# Tuning a minibinder against a Mycena protein

The target is a type I restriction enzyme R protein N-terminal domain-containing protein from Mycena.

Target sequence, possibly a single domain: MADWPDSVLRRFHAVPPNPRENDFYGPWNKLLSYLFPPASDFTVVPQSYLLSTSRETADFVVEYEILYNNVPVLIVEIKPPGNLRLPTAREEADIQIRRRIRDLSEDCLLPTLHAVSAFGTQVAFYRMATGHQIIPERIPPDPTLLTDTAPLHWWSCDVLQDEGRRKFRSMVTEIEQACENLE

Starting binder sequence: DEDLRQARLLLSDIYILIAGKDNPEEIREAASKLREADFEQIRRIYEDALARYPDDEMVQEVADRLEELLESQ

A model of the two together, with the target as the first chain:
């Protein structure tokens, strides 16, 4: 099984120790542009959203939206890898990506809208089939228990390792096939 | 109370961050009472964590979020 191209791997490997989320903008852009090349009908759209202004430092959500022509087909949201172990960070990431899936589902013409939540290179795969609920199913908070509403095992794969690479490629293949059927 | 739930969840972040820096088993036992902690107990715990780990950026970040939440009460 071929790894990602060396040019993609070099960008991910160049990320410094103790990275911030913006250290992952280049590597993820490189990977997504390889998978959705500029000469294709896909467009990789980088976006940043201001998460909070209640503190002196602003928090941002980094998102790549993939369009087939003008139809959204994939969302990739990126957060700093150090935050993965924190239940609050996972809960926030879960809430944010579900909101984006719902917001874009009206414009998605594919049978399934895919999304990926990433803390650095650790990824969780989300999807919403037309007329169905988002998978994985939302775990609601409990008023009396400290329920982990976004369990760590949802981010079970590293996109730079065999299983994560395979799952990511399989998802991209499904998207490409669905887009061909729009023709 | 969503604010109290959020405060308790942020306190669990504090325990996760310091577990490798201190006695993890004692921290885990203290954390078992998180769902019963009131705002005053929560403030005391994160202030102690700040005092013990003043240069830890992640502890500082979570403690700042806790302080902001508590000030809104």
């Amino acid at each position: 099984m071929a790894d990602w191209p060396d040019s993609v791997l070099r960008r991910f490997h160049a990320v410094p120790p103790n990275p911030r989320e913006n250290d992952f903008y280049g590597p993820w852009n490189k990977l997504l542009s390889y998978l959705f090349p500029p000469a294709s009908d896909f467009t990789v759209v980088p976006q940043s959203y201001l998460l909070s202004t209640s503190r002196e430092t602003a928090d941002f959500v980094v998102e790549y939206e993939i369009l087939y022509n003008n139809v959204p087909v994939l969302i990739v949201e990126i957060k700093p890898p150090g935050n993965l172990r924190l239940p609050t960070a996972r809960e926030e990431a879960d809430i944010q990506i579900r909101r984006r899936i719902r917001d874009l589902s009206e414009d998605c013409l594919l049978p399934t809208l895919h999304a990926v939540s990433a803390f650095g290179t650790q990824v969780a795969f989300y999807r919403m089939a037309t007329g169905h609920q988002i998978i994985p199913e939302r775990i609601p908070p409990d008023p009396t228990l400290l329920t982990d509403t976004a369990p760590l095992h949802w981010w079970s794969c590293d996109v730079l390792q065999d299983e994560g690479r395979r799952k990511f490629r399989s998802m991209v293949t499904e998207i490409e096939q669905a887009c061909e059927n729009l023709e | 109370d969503e604010d109290l739930r959020q405060a308790r969840l942020l306190l669990s972040d504090i325990y996760i961050l310091i577990a490798g820096k201190d006695n993890p088993e004692e921290i885990r036992e203290a954390a078992s009472k998180l769902r019963e902690a009131d705002f005053e107990q929560i403030r005391r715990i994160y202030e102690d964590a700040l005092a013990r780990y003043p240069d830890d950026e992640m502890v500082q970040e979570v403690a700042d979020r806790l302080e902001e939440l508590l000030e809104s009460q």

All structures and effects on binding described here come from computation, not experiment.

## Helix 3 and the face toward Thr88

What do L50V and A51E do in the binder's helix 3? Predicted affinity rises, and this variant becomes the best design so far. Neither position has a steady target contact before or after, so the contacts do not explain the gain.

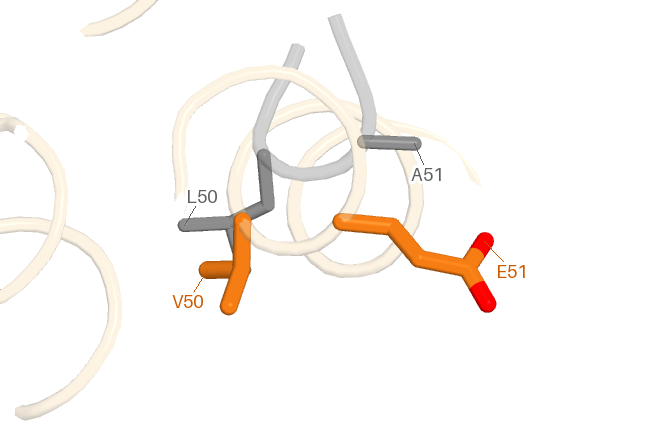
L50V and A51E, with no target residue near enough to draw; close-ups show old side chains in gray, new ones in orange and target residues in blue. In every panel, a dashed line is a polar contact in that particular model; only those that persist from model to model count as bonds in the text.

How does D13N in helix 1 fare alongside R35Q in helix 2? The calculation strongly disfavors the pair. The binder shifts, and Asn13 keeps a hydrogen bond to the target's Thr88 but loses the one Asp13 makes to its backbone. An amide probably accepts that bond less well than a carboxylate. Gln35, like the arginine, rests against the target's Leu145.

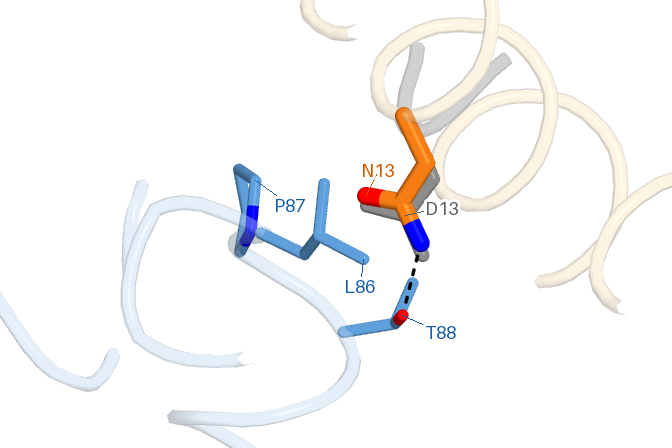
D13N beside the target's Leu86, Pro87 and Thr88.

What happens with R8L, L34A and R65Y, in helices 1, 2 and 4? Predicted affinity falls sharply, and no reliable binding arrangement emerges. The binder's Arg8 and Leu34 normally lie against the target's Leu146, while Arg65 forms a salt bridge with its Glu92. Shorter side chains at Leu146 and the lost charge pair could each contribute.

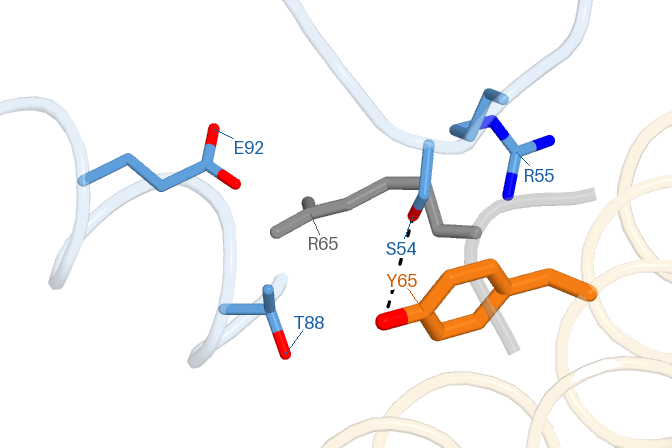
R65Y with the target's Ser54, Arg55, Thr88 and Glu92.

What about I16L in helix 1 with E61R in helix 4? Together they are predicted to weaken binding greatly. Ile16 touches the target's Arg85 and Pro87, whereas Leu16 reaches only Arg85. Although the binder's Leu9 gains Leu146, Arg8 loses it, and Asp13 loses its bond to the Thr88 backbone. Position 61 has no steady contact either way, so isoleucine's shape may matter.

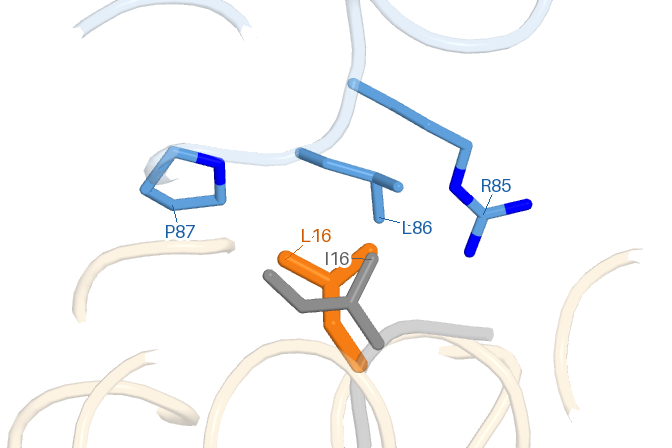
I16L near the target's Arg85, Leu86 and Pro87.

## Around the Leu146 loop

What comes of S12L in helix 1 and R35N in helix 2? The pair is predicted to be beneficial and is carried forward. Ser12 only grazes the target's Pro87, while Leu12 settles against Leu146. Asn35 keeps the Leu145 contact and adds a hydrogen bond to the Leu146 backbone, and the binder's Leu9 picks up Pro87 and Leu146. Both the nonpolar packing and the new bond plausibly help.

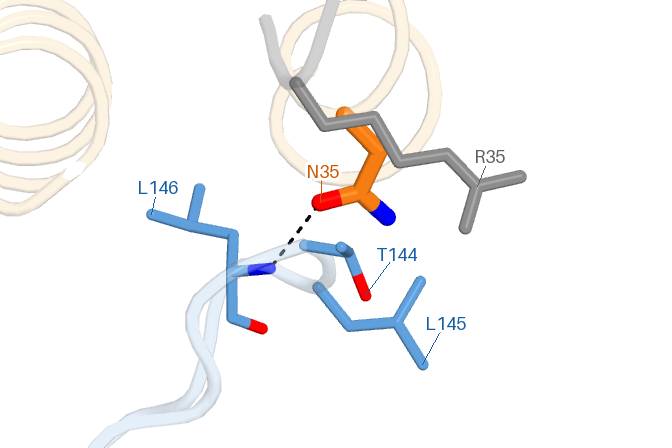
R35N beside the target's Thr144, Leu145 and Leu146.

Do I18A in helix 1 and Y46R in helix 3 change anything? Their predicted effect is neutral, and they are not kept. Neither position holds a steady target contact with either side chain.

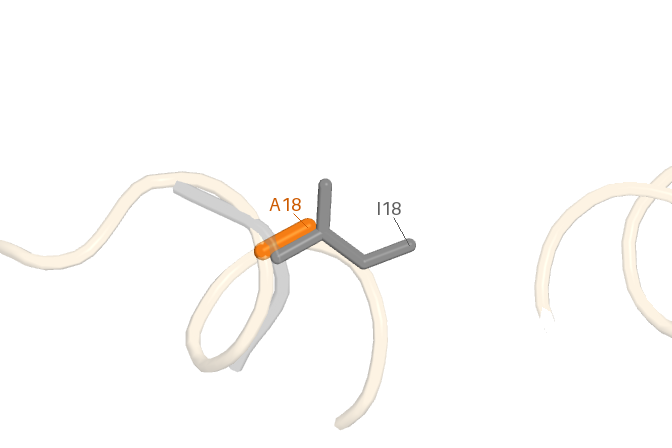
I18A, with no target residue close enough to draw.

How does R5K in helix 1 combine with D22A in a loop? Predicted affinity is much lower, with no trustworthy model of the complex. The binder's Arg5 ordinarily forms a salt bridge with the target's Glu91 and leans on Pro141; Asp22 has no steady partner. Lysine keeps the charge but may lack the reach and flat guanidinium group to do both jobs.

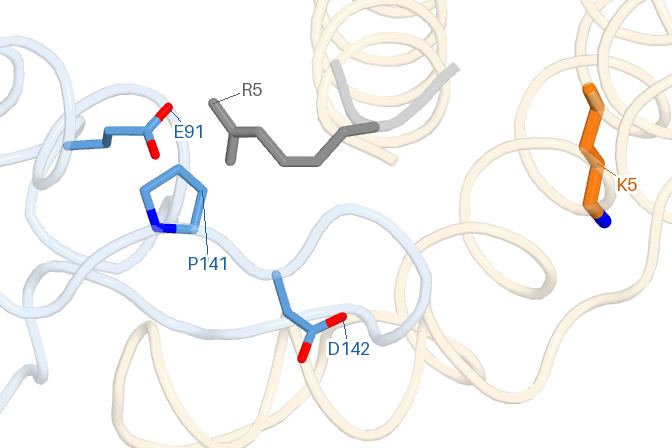
R5K laid onto the earlier pose, with the target's Glu91, Pro141 and Asp142.

## Helix 1 and its neighbors

What is the effect of Q6E and D13L in helix 1, plus E68Y in helix 4? The set is predicted to be highly deleterious, leaving the binder's placement uncertain. The original residues hydrogen-bond to the target's Glu91, Thr88 and Ser54, respectively. Glu6 would put like charges together, and leucine cannot supply Asp13's side-chain bonds.

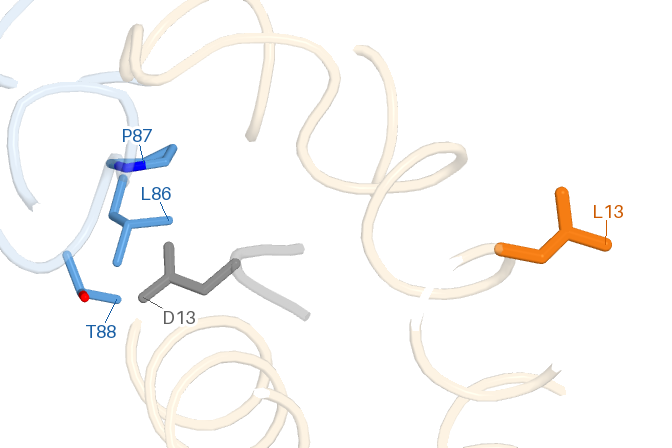
D13L laid onto the earlier pose, with the target's Leu86, Pro87 and Thr88.

Where do L10H in helix 1 and L34F in helix 2 lead? Predicted affinity drops steeply, and the model finds no convincing complex. The two leucines sit against the target's Thr88 and Leu146, respectively. Polar histidine and bulky phenylalanine may fit poorly in spaces that suit aliphatic side chains.

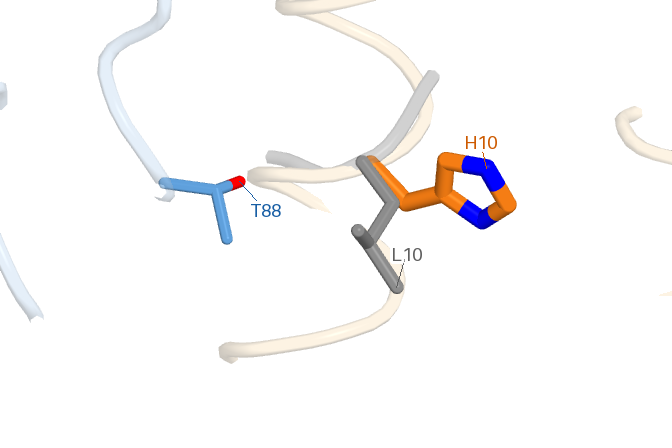
L10H next to the target's Thr88.

And D13A in helix 1 with A31G in helix 2? This variant is strongly disfavored by the calculation, again without a dependable pose. Alanine gives up Asp13's hydrogen bonds to the target's Thr88 and probably some packing against Leu86. The binder's Ala31 only brushes Leu146, but glycine could loosen its helix.

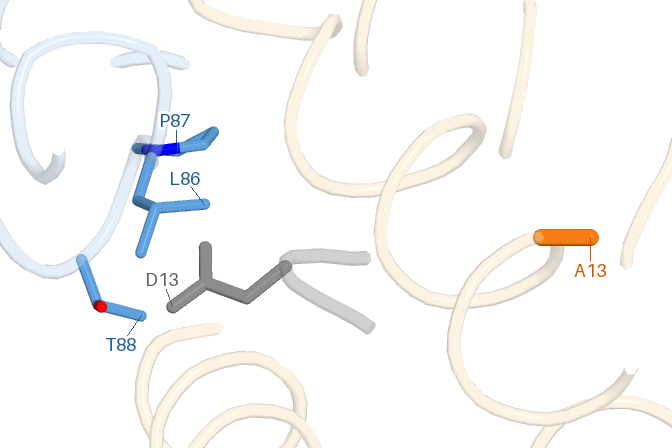
D13A laid onto the earlier pose, with the target's Leu86, Pro87 and Thr88.

What do L9R and I16T, both in helix 1, bring? They are predicted to weaken binding severely, and the binder cannot be placed with confidence. Leu9 spans the target's Pro87, Thr88 and Leu146, and Ile16 covers Pro87. A charge and a hydroxyl group are probably poor matches for this largely nonpolar patch.

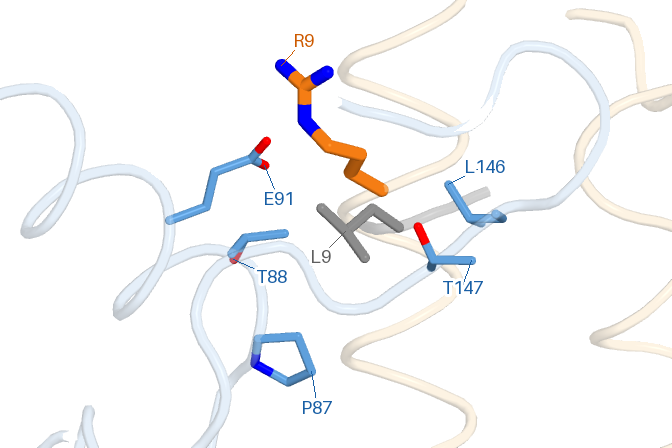
L9R among the target's Pro87, Thr88, Glu91, Leu146 and Thr147.

## Helices 2 and 4 and the binder's loops

What follows from D1Y at the N-terminus and A31L in helix 2? Predicted affinity is far lower, and the binding arrangement is unresolved. Asp1 has no steady target contact, and Ala31 sits just within reach of the target's Leu146. Leucine might crowd that spot, though the contacts do not establish a cause.

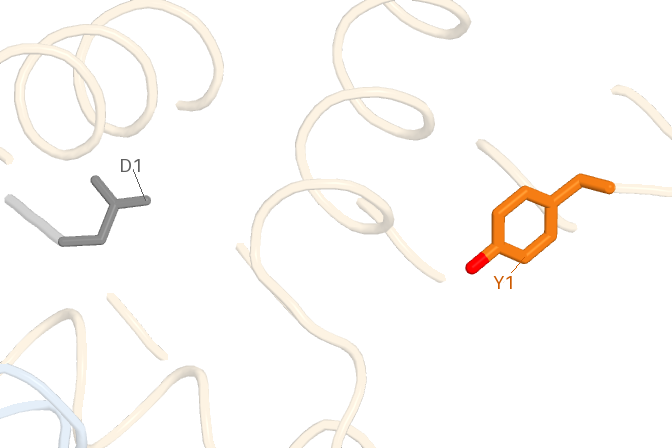
D1Y laid onto the earlier pose, with no target residue close enough to draw.

How do K21L in a loop, L34I in helix 2 and Y46R in helix 3 perform? Predicted affinity is higher, making this the best design so far. Ile34 keeps the contact with the target's Leu146, the binder's Ala31 now rests against it too, and Asn35 gains a hydrogen bond to the Thr144 backbone. Position 21 still only skims Arg85, and position 46 has no steady contact. Helix 2 may sit more snugly, but no single mutation can be credited.

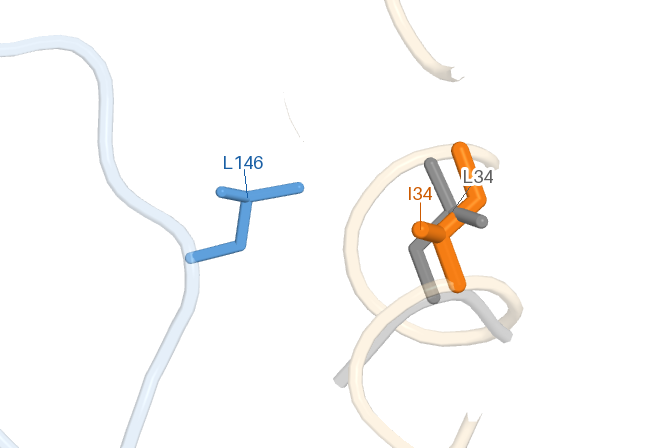
L34I beside the target's Leu146.

What about A37L in a loop and E68A in helix 4? The calculation favors them, and both are kept. Position 37 has no steady contact, and Ala68 gives up a faint one with the target's Arg55. The binder's Asn35 trades its hydrogen bond to Leu146 for packing, Leu12 draws back from Leu146, and Ile16 loses a backbone hydrogen bond to Arg85. These changes offer no clear reason for the gain.

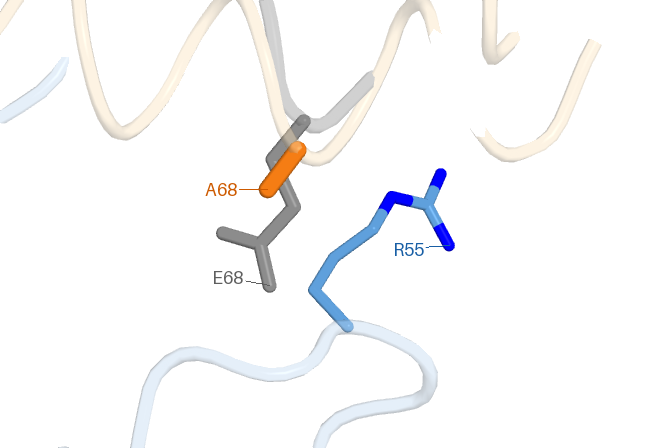
E68A near the target's Arg55.

## Between Pro87 and Leu146

What do Q6P, R8L and L12Y do to helix 1? They are predicted to be very deleterious. Tyr12 covers the target's Pro87 and Leu146 more fully than leucine, Leu8 keeps Leu146, and the binder's Arg5 and Asn35 gain hydrogen bonds to the Thr147 and Leu146 backbones. However, Pro6 loses glutamine's bond to Glu91 and may distort the helix, perhaps outweighing those additions.

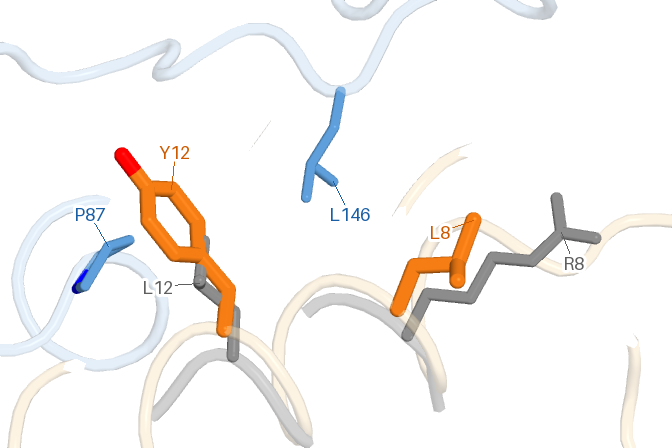
L12Y and R8L with the target's Pro87 and Leu146.

How does the binder respond to L9V, N35Q and L69A, in helices 1, 2 and 4? Predicted affinity falls a long way. The shorter Val9 misses the target's Pro87, and the longer Gln35 bonds to the backbone of Leu146 instead of Thr144, no longer packing against Leu146. The binder's Leu12 gains Pro87 and Leu146, but Gln6 loses Glu91. Position 69 has no steady contact, so side-chain length at 9 and 35 may be the issue.

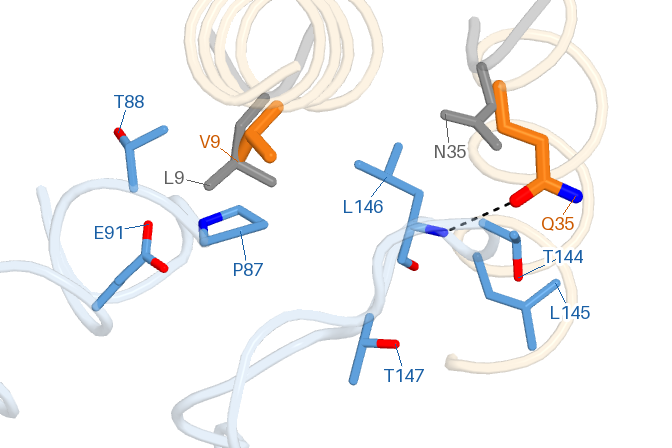
L9V and N35Q with the target's Pro87, Thr88, Glu91 and Thr144 through Thr147.

What happens with the neighboring helix 1 mutations L9F and L10I? They are predicted to weaken binding substantially. Phe9 keeps leucine's contacts and adds the target's Glu91, and the binder's Arg65 gains a hydrogen bond to Thr88, but Ile10 all but loses Thr88. Fit seems to matter more here than extra contact.

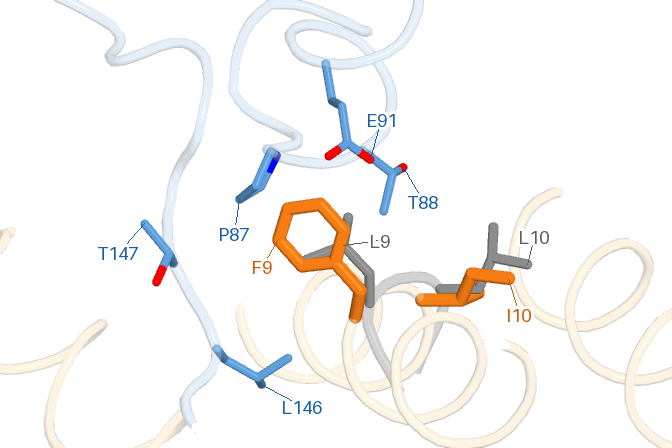
L9F and L10I with the target's Pro87, Thr88, Glu91, Leu146 and Thr147.

What is the result of R8K and D13N in helix 1 with R65N in helix 4? The calculation heavily disfavors this variant. Lys8 keeps the target's Leu146, but Asn13 again lacks the bond to the Thr88 backbone. Asn65 exchanges the Glu92 salt bridge for a hydrogen bond and packing with Arg55, and the binder's Leu9 loses Pro87. Losing the two charged interactions is a plausible cause.

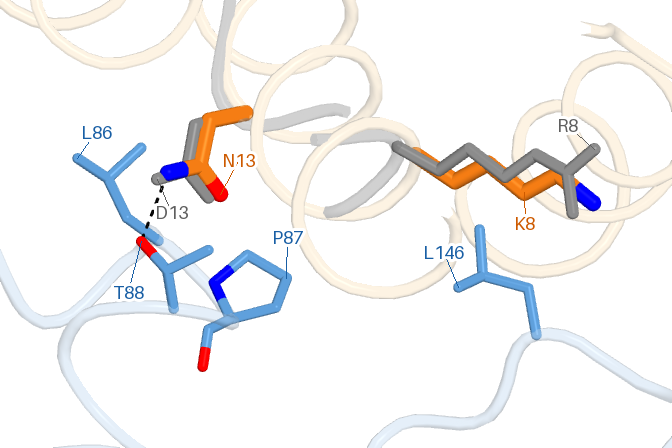
D13N and R8K with the target's Leu86, Pro87, Thr88 and Leu146.

## What this target wants

The best design overall carries S12L, K21L, L34I, R35N, A37L, Y46R, L50V, A51E and E68A. Its interface is confidently modelled, and its predicted affinity is far higher than at the start.

Final binder sequence: DEDLRQARLLLLDIYILIAGLDNPEEIREAASKINELDFEQIRRIREDAVERYPDDEMVQEVADRLEALLESQ

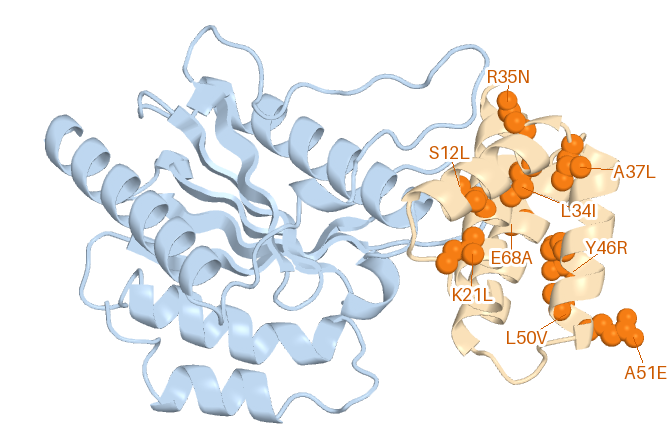
The final complex, with the target pale blue, the binder pale orange and side chains that differ from the start as orange spheres.

The predictions favor a helix 1 that lays aliphatic side chains, Leu9, Leu10, Ile16 and Leu17, along the target's Arg85 to Thr88. Among them, Asp13 offers a carboxylate to Thr88, backbone included; every variant replacing it scores much worse. Around this core, the binder's Arg5 and Gln6 engage the target's Glu91, Arg65 pairs with Glu92, and Met58 covers Gly82.

At the target's Leu146, the predictions favor close packing from the binder's Arg8 and Leu9, a small Ala31 and a branched Ile34, with Leu12 nearby and a short amide, Asn35, bonding to the loop's backbone.

Because mutations come in groups, individual preferences remain inferences. Still, the calculations argue against removing the charges at binder positions 5, 13 and 65, putting proline in helix 1, resizing Leu9 or Ala31, and placing polar or aromatic groups at positions 9, 10, 16 or 34.